The target is ecotin from Strigomonadinae.

Target sequence: MAYCTVDIDYAEPVEGNKRIIFALDPFDPSFEAAHCRLQLIPGRMVELARADASSAPTLGGTVEEMLLESGPTCYFVDLAEELVMTRIALHAAADEEKVRHFVPLADAPVFRYNSRFPVVVYLPEDAELRYSVWTSGGEMTAQEE

Starting minibinder sequence: SLPDLRRRGYVQLPLKDGSILLVAQSIKASEEEARRIIRELENRGYRVEMTRSPAGRIMLRVR

Predicted structure:
């Protein structure tokens, strides 16, 4: 029997959007389920004054995991166009230095880790996708008083 | 046979049962536009069911 994991026909993205497909490093399946998590961190590279970049602005939006009974799992990203900043920035003189800064989705979500399937993400053309892998050291019992 | 709805904002996911799931890329997709798409597909002889994902994203199942 041929194994055809890569033959899943992933749909083309909507016009003006893109699709990113990547593989996760394999671990033992029970370890993945119990101790590994995938954080998806979509965002945009934005030119900002250095002071604004230092304030750690974020974007609104969502990442939705599409769990289909009869279809592949994939992720849909919506990003707002407006930045969220925590400080009032007075726009300084026009000659203020600008830097390119990655502005991430606020509270970027964490999902189950499953290396048996590719991670498939649909996102805006102008977005960048970063990701982090989280592992736990196990459970501890909280000390009672 | 199924028209290409990517320019109208839908990703077309083929399902194992042979149906097609149209998933709105934007969570803010117009329900009015979705209804227009449904009417167009039904006029072509398809059966269409509208549902929403847990986040409220419009989905159209086409058989």
């Amino acid at each position: 029997m041929a194994y055809c994991t890569v033959d899943i026909d992933y749909a083309e993205p909507v016009e003006g959007n893109k699709r990113i497909i990547f593989a996760l490093d394999p671990f033992d399946p029970s370890f993945e389920a119990a101790h590994c998590r995938l954080q998806l961190i979509p965002g945009r590279m934005v030119e900002l004054a250095r002071a604004d970049a230092s304030s750690a602005p974020t974007l609104g939006g969502t990442v939705e995991e599409m769990l289909l009974e009869s279809g592949p799992t994939c992720y849909f990203v919506d990003l707002a166009e407006e930045l969220v900043m925590t400080r009032i920035a007075l726009h300084a003189a026009a000659d203020e230095e600008k830097v390119r800064h990655f502005v991430p989705l606020a509270d970027a979500p964490v999902f189950r880790y499953n290396s048996r399937f590719p991670v498939v993400v649909y996102l805006p053309e102008d977005a960048e996708l970063r990701y982090s892998v989280w592992t736990s050291g196990g459970e501890m019992t909280a000390q009672e008083e | 046979s199924l028209p290409d709805l990517r320019r109208r904002g839908y990703v077309q996911l083929p399902l194992k049962d042979g149906s097609i799931l149209l998933v709105a890329q934007s969570i803010k997709a117009s329900e009015e536009e979705a209804r227009r798409i449904i009417r167009e597909l039904e006029n072509r002889g398809y059966r269409v069911e509208m549902t929403r994902s847990p986040a409220g994203r419009i989905m159209l199942r086409v058989r």

Nothing here comes from a binding experiment: every structure and every effect is a prediction.

The first mutant combines Q12M and I27L. Q12, on the binder's first strand, only grazes target A11, while I27, in a loop, rests against target D78 and hydrogen-bonds to it through the backbone. Following these mutations, the binder is predicted to bind more strongly. L27 keeps both interactions and also reaches target T62, whereas M12 stays as peripheral as the glutamine. Elsewhere, binder R6 leaves target V14, and binder Q25 loses a hydrogen bond to the backbone of target V77. Leucine's added reach is a plausible source of the gain, although the pair cannot separate the two effects. This mutant becomes the template, the design on which further mutations are made.

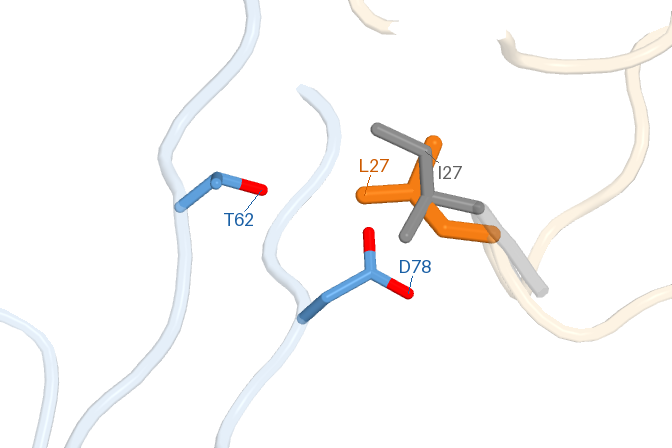
I27L beside target T62 and D78, with the old side chain in gray, the new one in orange and target residues in blue. Here and below, any dashes link polar atoms that lie close in one sampled model; only those that persist from model to model count as bonds in the text.

L27M changes the leucine that lies against target T62 and D78. With L27M installed, the design is expected to be an inferior binder. Methionine preserves the interactions with D78 but loses T62. A flexible, unbranched chain probably fits this spot less snugly than leucine's forked tip. The template keeps L27.

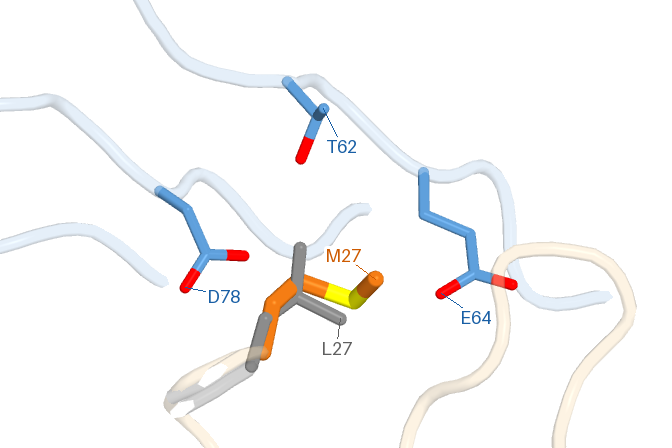
L27M with target T62, E64 and D78.

M12A trims a side chain that just brushes target A11, and L27I restores the original residue in place of the leucine touching T62 and D78. The likely effect of the pair is that binding gets weaker. A12 still brushes A11, and I27 holds D78 but not T62; new contacts from binder R6 to target P13 and V14 do not compensate. This agrees with a preference for leucine at 27, though M12A may contribute. Neither mutation is kept.

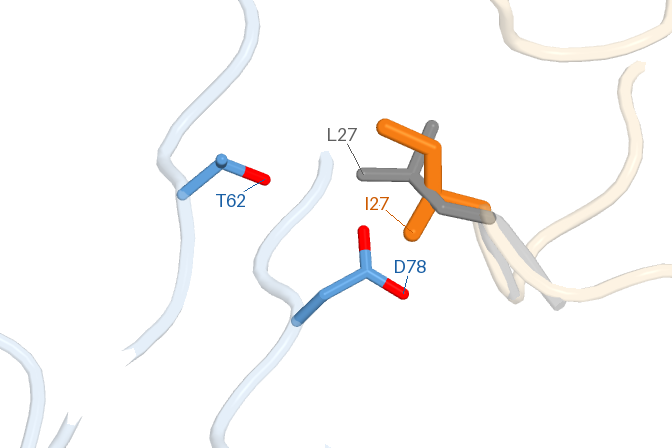
L27I with target T62 and D78.

The next mutant pairs L13S with L27Y. L13, on the first strand, lightly touches target A11, L68 and Y122, and L27 sits on T62 and D78. Introduced into the binder, these mutations give a predicted affinity that is severely compromised. Y27 makes the same contacts as leucine, so touching T62 is no guarantee of success. S13 retains only a faint contact with L68, and binder V11 comes away from target Y122. A small polar residue may leave this hydrophobic patch poorly covered, but tyrosine's bulk could also be responsible. The template is unchanged.

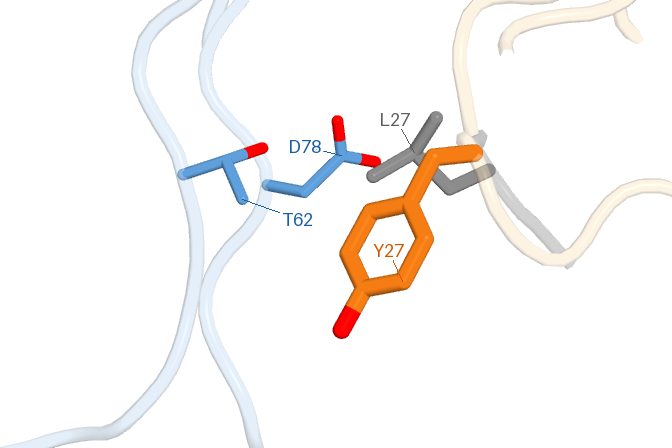
L27Y with target T62 and D78.

L13F, made alone, replaces that same leucine at the fringe of target A11, L68 and Y122. The substitution enhances predicted affinity for the target. F13 settles firmly against all three and adds target C74 and F76. The ring appears to fill a hydrophobic and aromatic patch that leucine only skims, and here the gain belongs to a single mutation. This mutant is the new template.

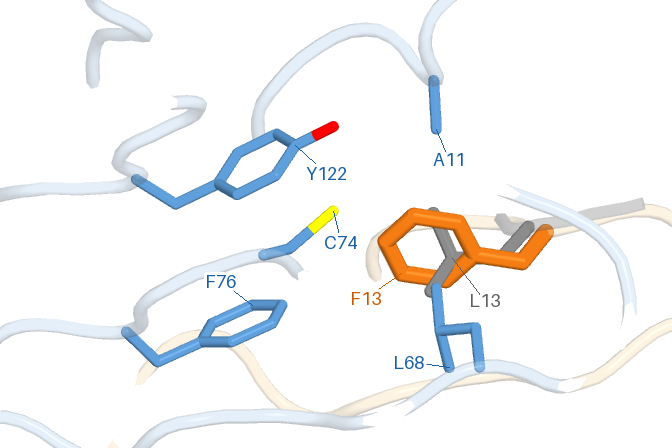
L13F among target A11, L68, C74, F76 and Y122.

K16T and Q25Y alter two binder loops. K16 lies against target S70. In the current template, Q25 hydrogen-bonds to the backbone of target V14 and L123 and contacts V14, N17 and Y122. The computed verdict is a large loss. T16 still meets S70, but Y25 forms neither hydrogen bond and keeps only V14 and N17. Binder R6 and R7 also lose their hold on target E15. Glutamine's compact amide can both donate and accept hydrogen bonds, which probably suits the exposed backbone here better than a ring does, although K16T cannot be cleared. Both mutations are dropped.

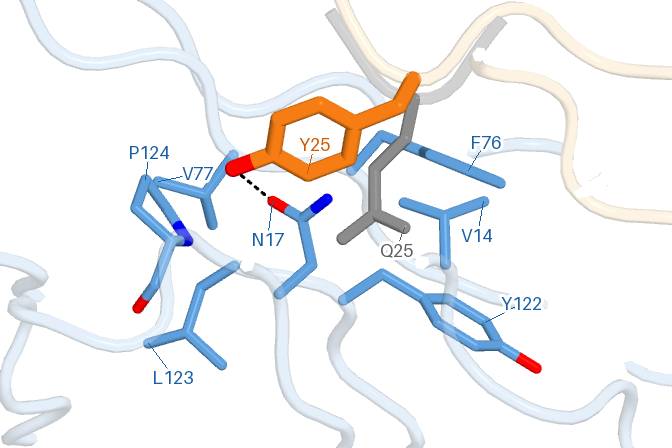
Q25Y with target V14, N17, Y122 and L123.

R6Y is next combined with Q25L. Binder R6, a loop residue, touches target E12 and forms a backbone-to-backbone hydrogen bond with E15, while Q25 bonds to the backbone of V14 and L123. Following these mutations, the binder is predicted to bind far more weakly. Y6 merely skims A11, E12 and V14, and neither it nor binder R7 holds E15. L25 contacts V14, N17, Y122 and now F76, but its side chain cannot hydrogen-bond. Extra nonpolar contact seems a poor exchange for the polar interactions lost at the two sites, and the template stands.

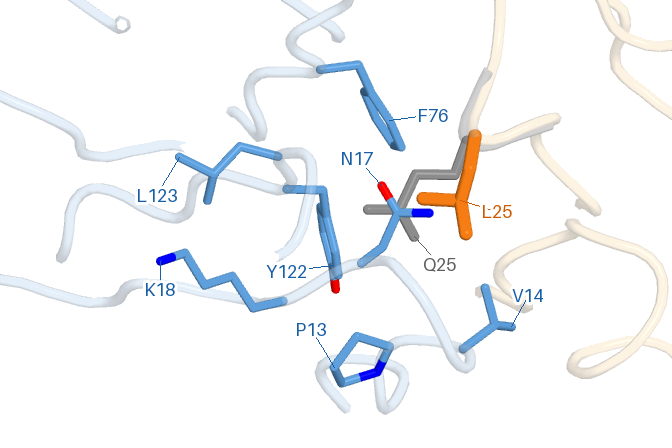
Q25L with target V14, N17, F76, Y122 and L123.

A55K lengthens a binder loop residue that touches target E64 and hydrogen-bonds to it through the backbone. With A55K installed, the design is expected to be a roughly equivalent binder. K55 makes the same contacts and forms no salt bridge, despite the nearby acid. The backbone presumably does the work at this position, so a positive side chain adds little. The template retains A55.

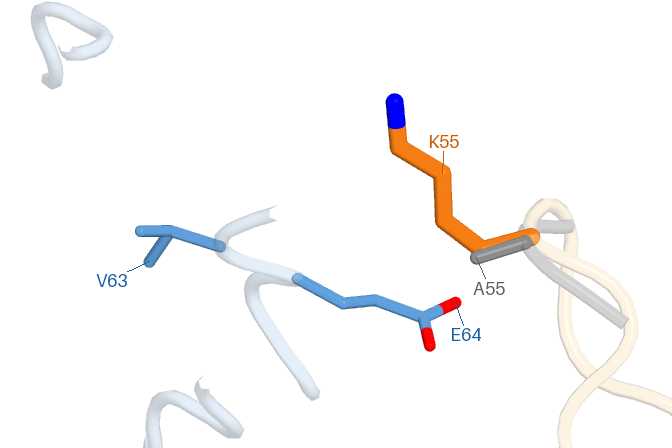
A55K beside target V63 and E64.

G9Q adds a side chain to a binder loop where glycine has only a glancing contact with target V14. The likely effect is that binding gets neither appreciably stronger nor weaker. Q9 rests on V14 and hydrogen-bonds to the backbone of target E15. However, binder R6 loses its own bond to E15, and binder Q25 loses its bond to V14 and its contact with Y122. The new interactions seem to replace existing ones with no net benefit, and G9 stays.

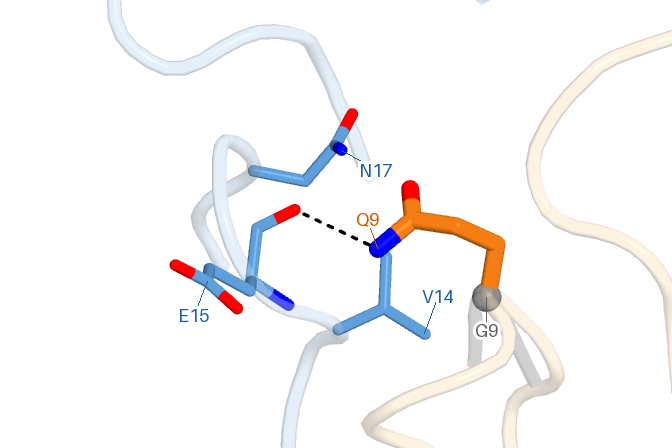
G9Q with target V14, E15 and N17.

R6L and Q25F put hydrophobic residues in place of the arginine that engages target E12 and E15 and the glutamine that bonds to V14 and L123. Introduced together, they give a modelled affinity that is badly compromised. L6 only grazes V14, binder R7 leaves E15, and F25 touches N17 and L123 without either hydrogen bond. As with the earlier pairs, this stretch of the target appears to favor polar partners, though the loss cannot be divided between the two positions. The mutant is set aside.

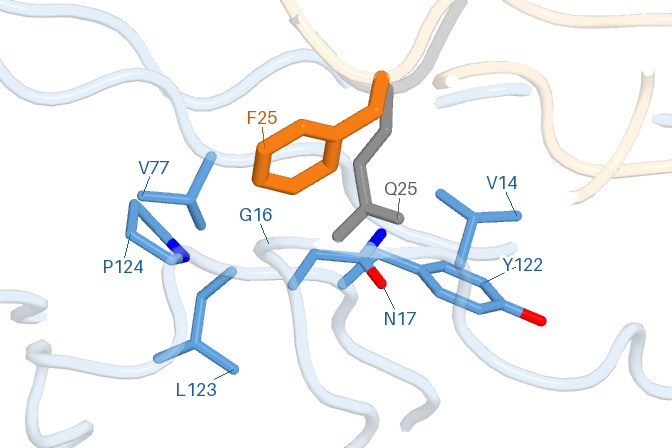
Q25F with target V14, N17, Y122 and L123.

F13M is paired with R57M. F13 covers the target patch around L68, F76 and Y122. R57, on the binder's fourth strand, forms salt bridges with target E64 and D78 and lies against F76. The two substitutions sharply reduce predicted affinity. The mutant has no reliable bound arrangement, so its contacts cannot be read. Removing the ring from the hydrophobic patch and the charge from between the acids could each be costly. The template keeps both residues.

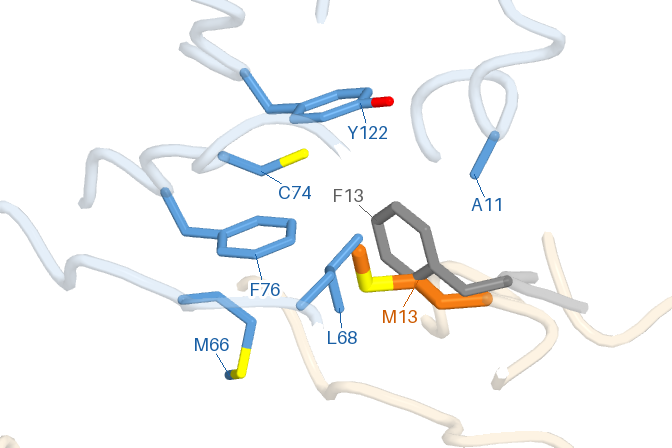
F13M with target A11, L68, C74, F76 and Y122.

R6Y returns alongside L21F. R6 engages target E12 and E15, and L21, on the binder's second strand, is only just in contact with target L68. The predicted verdict is a loss. F21 makes fuller contact with L68 and Y6 keeps E12, but the backbone bond to E15 disappears, as does binder R7's contact there. The arginine may help position this loop against the acidic E12 and E15, although the larger residue at 21 could carry its own cost. Neither mutation is adopted.

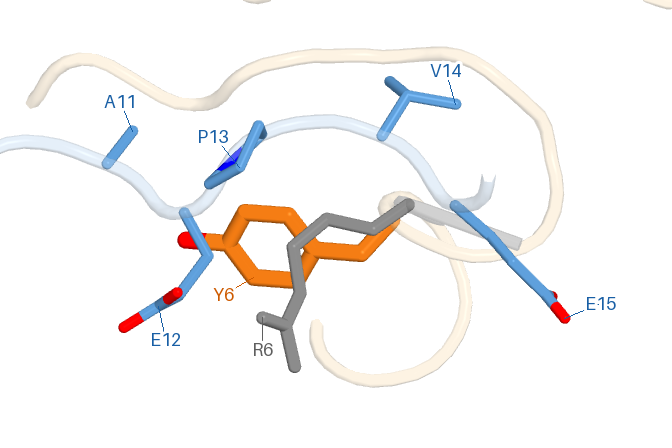
R6Y with target A11, E12, P13, V14 and E15.

Q25Y and R57K replace the glutamine bonded to target V14 and L123 and the arginine bridging target E64 and D78. Following these mutations, the binder is expected to bind much more weakly. No dependable complex emerges. Lysine keeps the charge but lacks the broad guanidinium group that can engage two carboxylates. That may matter, yet Q25Y has already appeared in a much weaker mutant, so this pair does not show that lysine alone would fail. The template is retained.

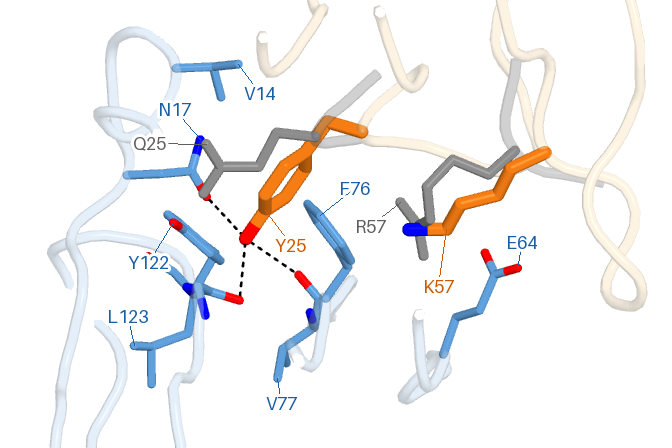
Q25Y and R57K with target V14, N17, E64, F76, Y122 and L123.

G9W and K16V change the binder glycine that grazes target V14 and the lysine that rests on target S70. With both installed, the design is predicted to be a far inferior binder. W9 still only grazes V14 and V16 still meets S70, so the contacts do not explain the drop. An effect on the shape of the binder's loops is possible, but unproven. Both mutations are discarded.

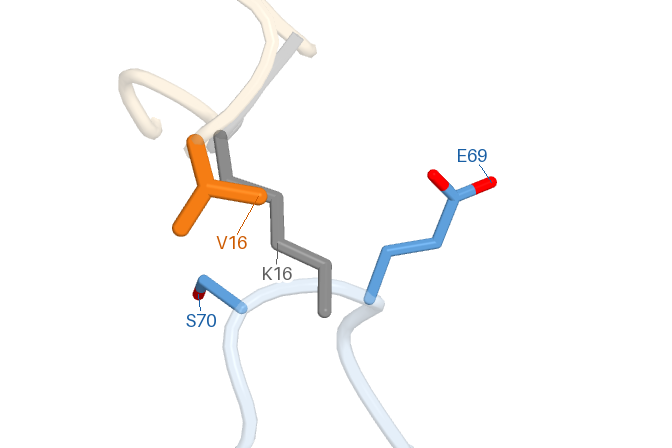
K16V beside target E69 and S70.

The next mutant carries Y10D and S53L. Y10, on the binder's first strand, has a marginal contact with target V14, and S53, on the third, hydrogen-bonds to target E64. The likely effect is that binding gets much weaker. The model cannot place this mutant with confidence. Leucine has no hydroxyl to offer E64, and aspartate brings negative charge toward an already acidic target loop while removing a ring that may support the binder's fold. Either could account for the result, and the template stays as it is.

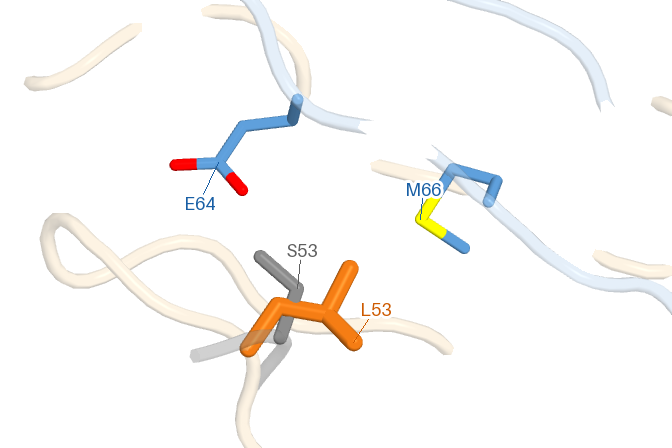
S53L beside target E64 and M66.

R57W, on its own, replaces the arginine that pairs with target E64 and D78 and leans on F76. Introduced into the binder, it gives a computed affinity that is greatly compromised. No trustworthy binding mode remains. Tryptophan could in principle lie against F76, but it cannot balance the two acids, and its bulk may not fit. This single mutation shows how much the prediction depends on R57, which is kept.

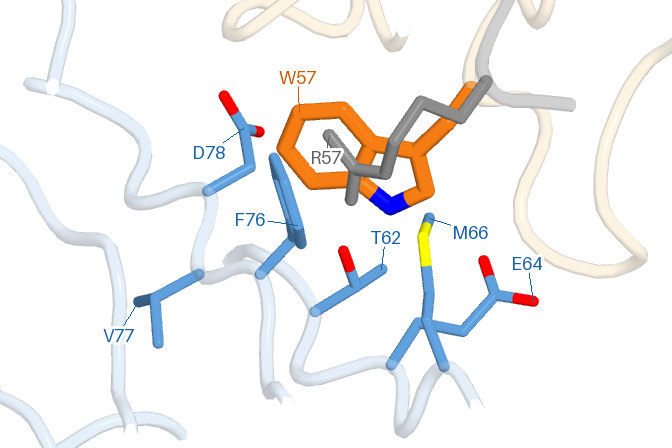
R57W with target E64, F76 and D78.

R57D reverses the charge facing target E64 and D78, and R61Y changes a residue farther along the same binder strand that has no consistent target contact. The substitutions strongly reduce predicted affinity. Again the binder's position is uncertain. Repulsion between D57 and the two acids is the simplest inference, although R61Y is not tested separately. The template is unaffected.

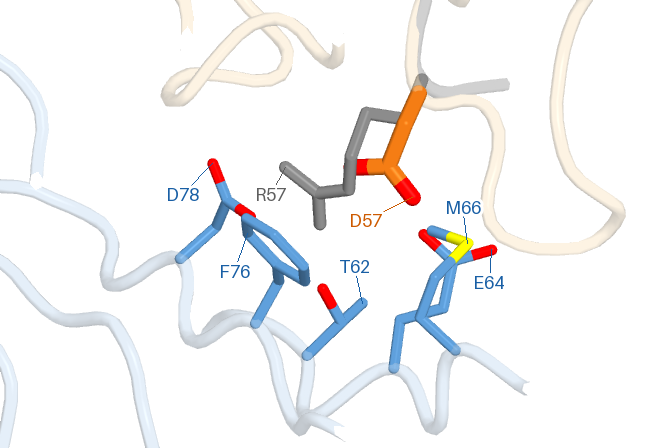
R57D, with the mutant laid onto the template's pose, beside target E64, F76 and D78.

R57I puts a branched, strand-friendly residue in place of the arginine that contacts target E64, D78 and F76. The modelled verdict is a large loss. This mutant also lacks a well-defined complex. Hydrophobic side chains of quite different sizes have now fared poorly here, which suggests that arginine's combination of charge, length and hydrogen bonding is what the site needs. R57 remains.

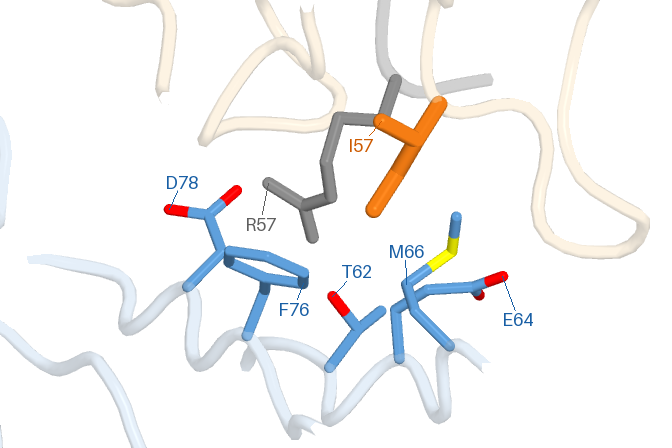
R57I with target E64, F76 and D78.

G9V and V23L enlarge the binder glycine near target V14 and the second-strand valine that sits on target F76. Following these mutations, the binder is predicted to bind far more weakly. V9 only skims V14, while L23 keeps F76 and adds target M66. Binder S53 also gains M66, and binder Q25 gains a hydrogen bond to target N17, but R6 and R7 lose their contacts with target E12 and E15. Valine may distort a loop that tolerates glutamine, or leucine may shift the binder on the target; the pair does not distinguish these. The mutant is not carried forward.

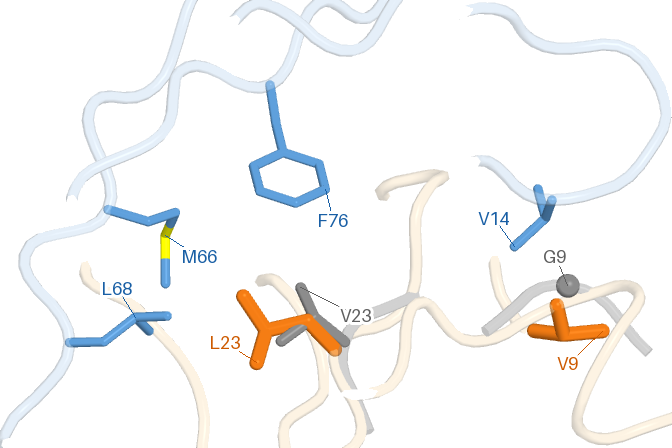
V23L and G9V with target V14, M66, L68 and F76.

The best design overall is the template carrying Q12M, L13F and I27L. It is predicted to bind much more strongly than the starting binder, with a confidently modelled interface.

Final sequence: SLPDLRRRGYVMFPLKDGSILLVAQSLKASEEEARRIIRELENRGYRVEMTRSPAGRIMLRVR

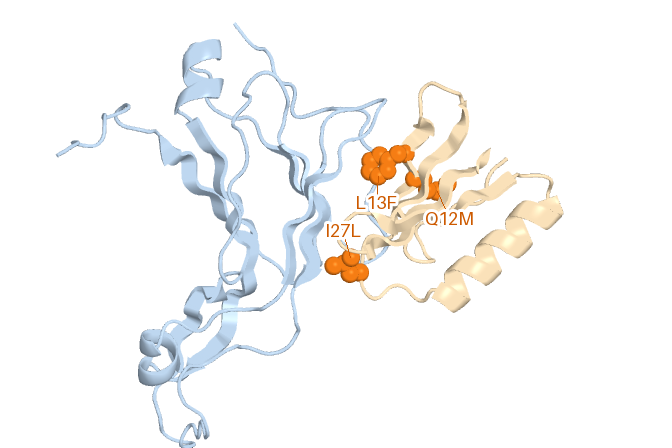
The whole final complex, with the target in pale blue, the binder in pale orange and the side chains that differ from the start as orange spheres.

The predictions favor a binder that covers the target's hydrophobic patch and meets its acids with suitable polar groups. Phenylalanine at binder position 13 fills the site formed by target A11, L68, C74, F76 and Y122. Binder V11 and V23 add nonpolar contact on F76, and M59 covers target M66. Binder position 57 calls for arginine to bridge target E64 and D78; hydrophobic replacements are strongly disfavored, and lysine and aspartate appear only in much weaker double mutants. Around it, the hydrogen bond from S53 and the backbone bonds from positions 55 and 27 are worth preserving. Leucine is the preferred residue at 27, where it also reaches target T62.

Along the target loop from E12 to N17, the models favor keeping binder Q25 for its hydrogen bonds to the backbone of V14 and L123, and binder R6 and R7 against E12 and E15. Binder K16, on target S70, is also safest left alone. The evidence for Q25, R6, K16 and S53 comes from paired mutations and is less certain, R7 is never mutated, and M12 has no demonstrated role of its own. Lysine at 55 and glutamine at 9 are tolerated without predicted benefit. The main thing to avoid is adding hydrophobic bulk at the expense of these salt bridges and hydrogen bonds, even where it creates new contacts.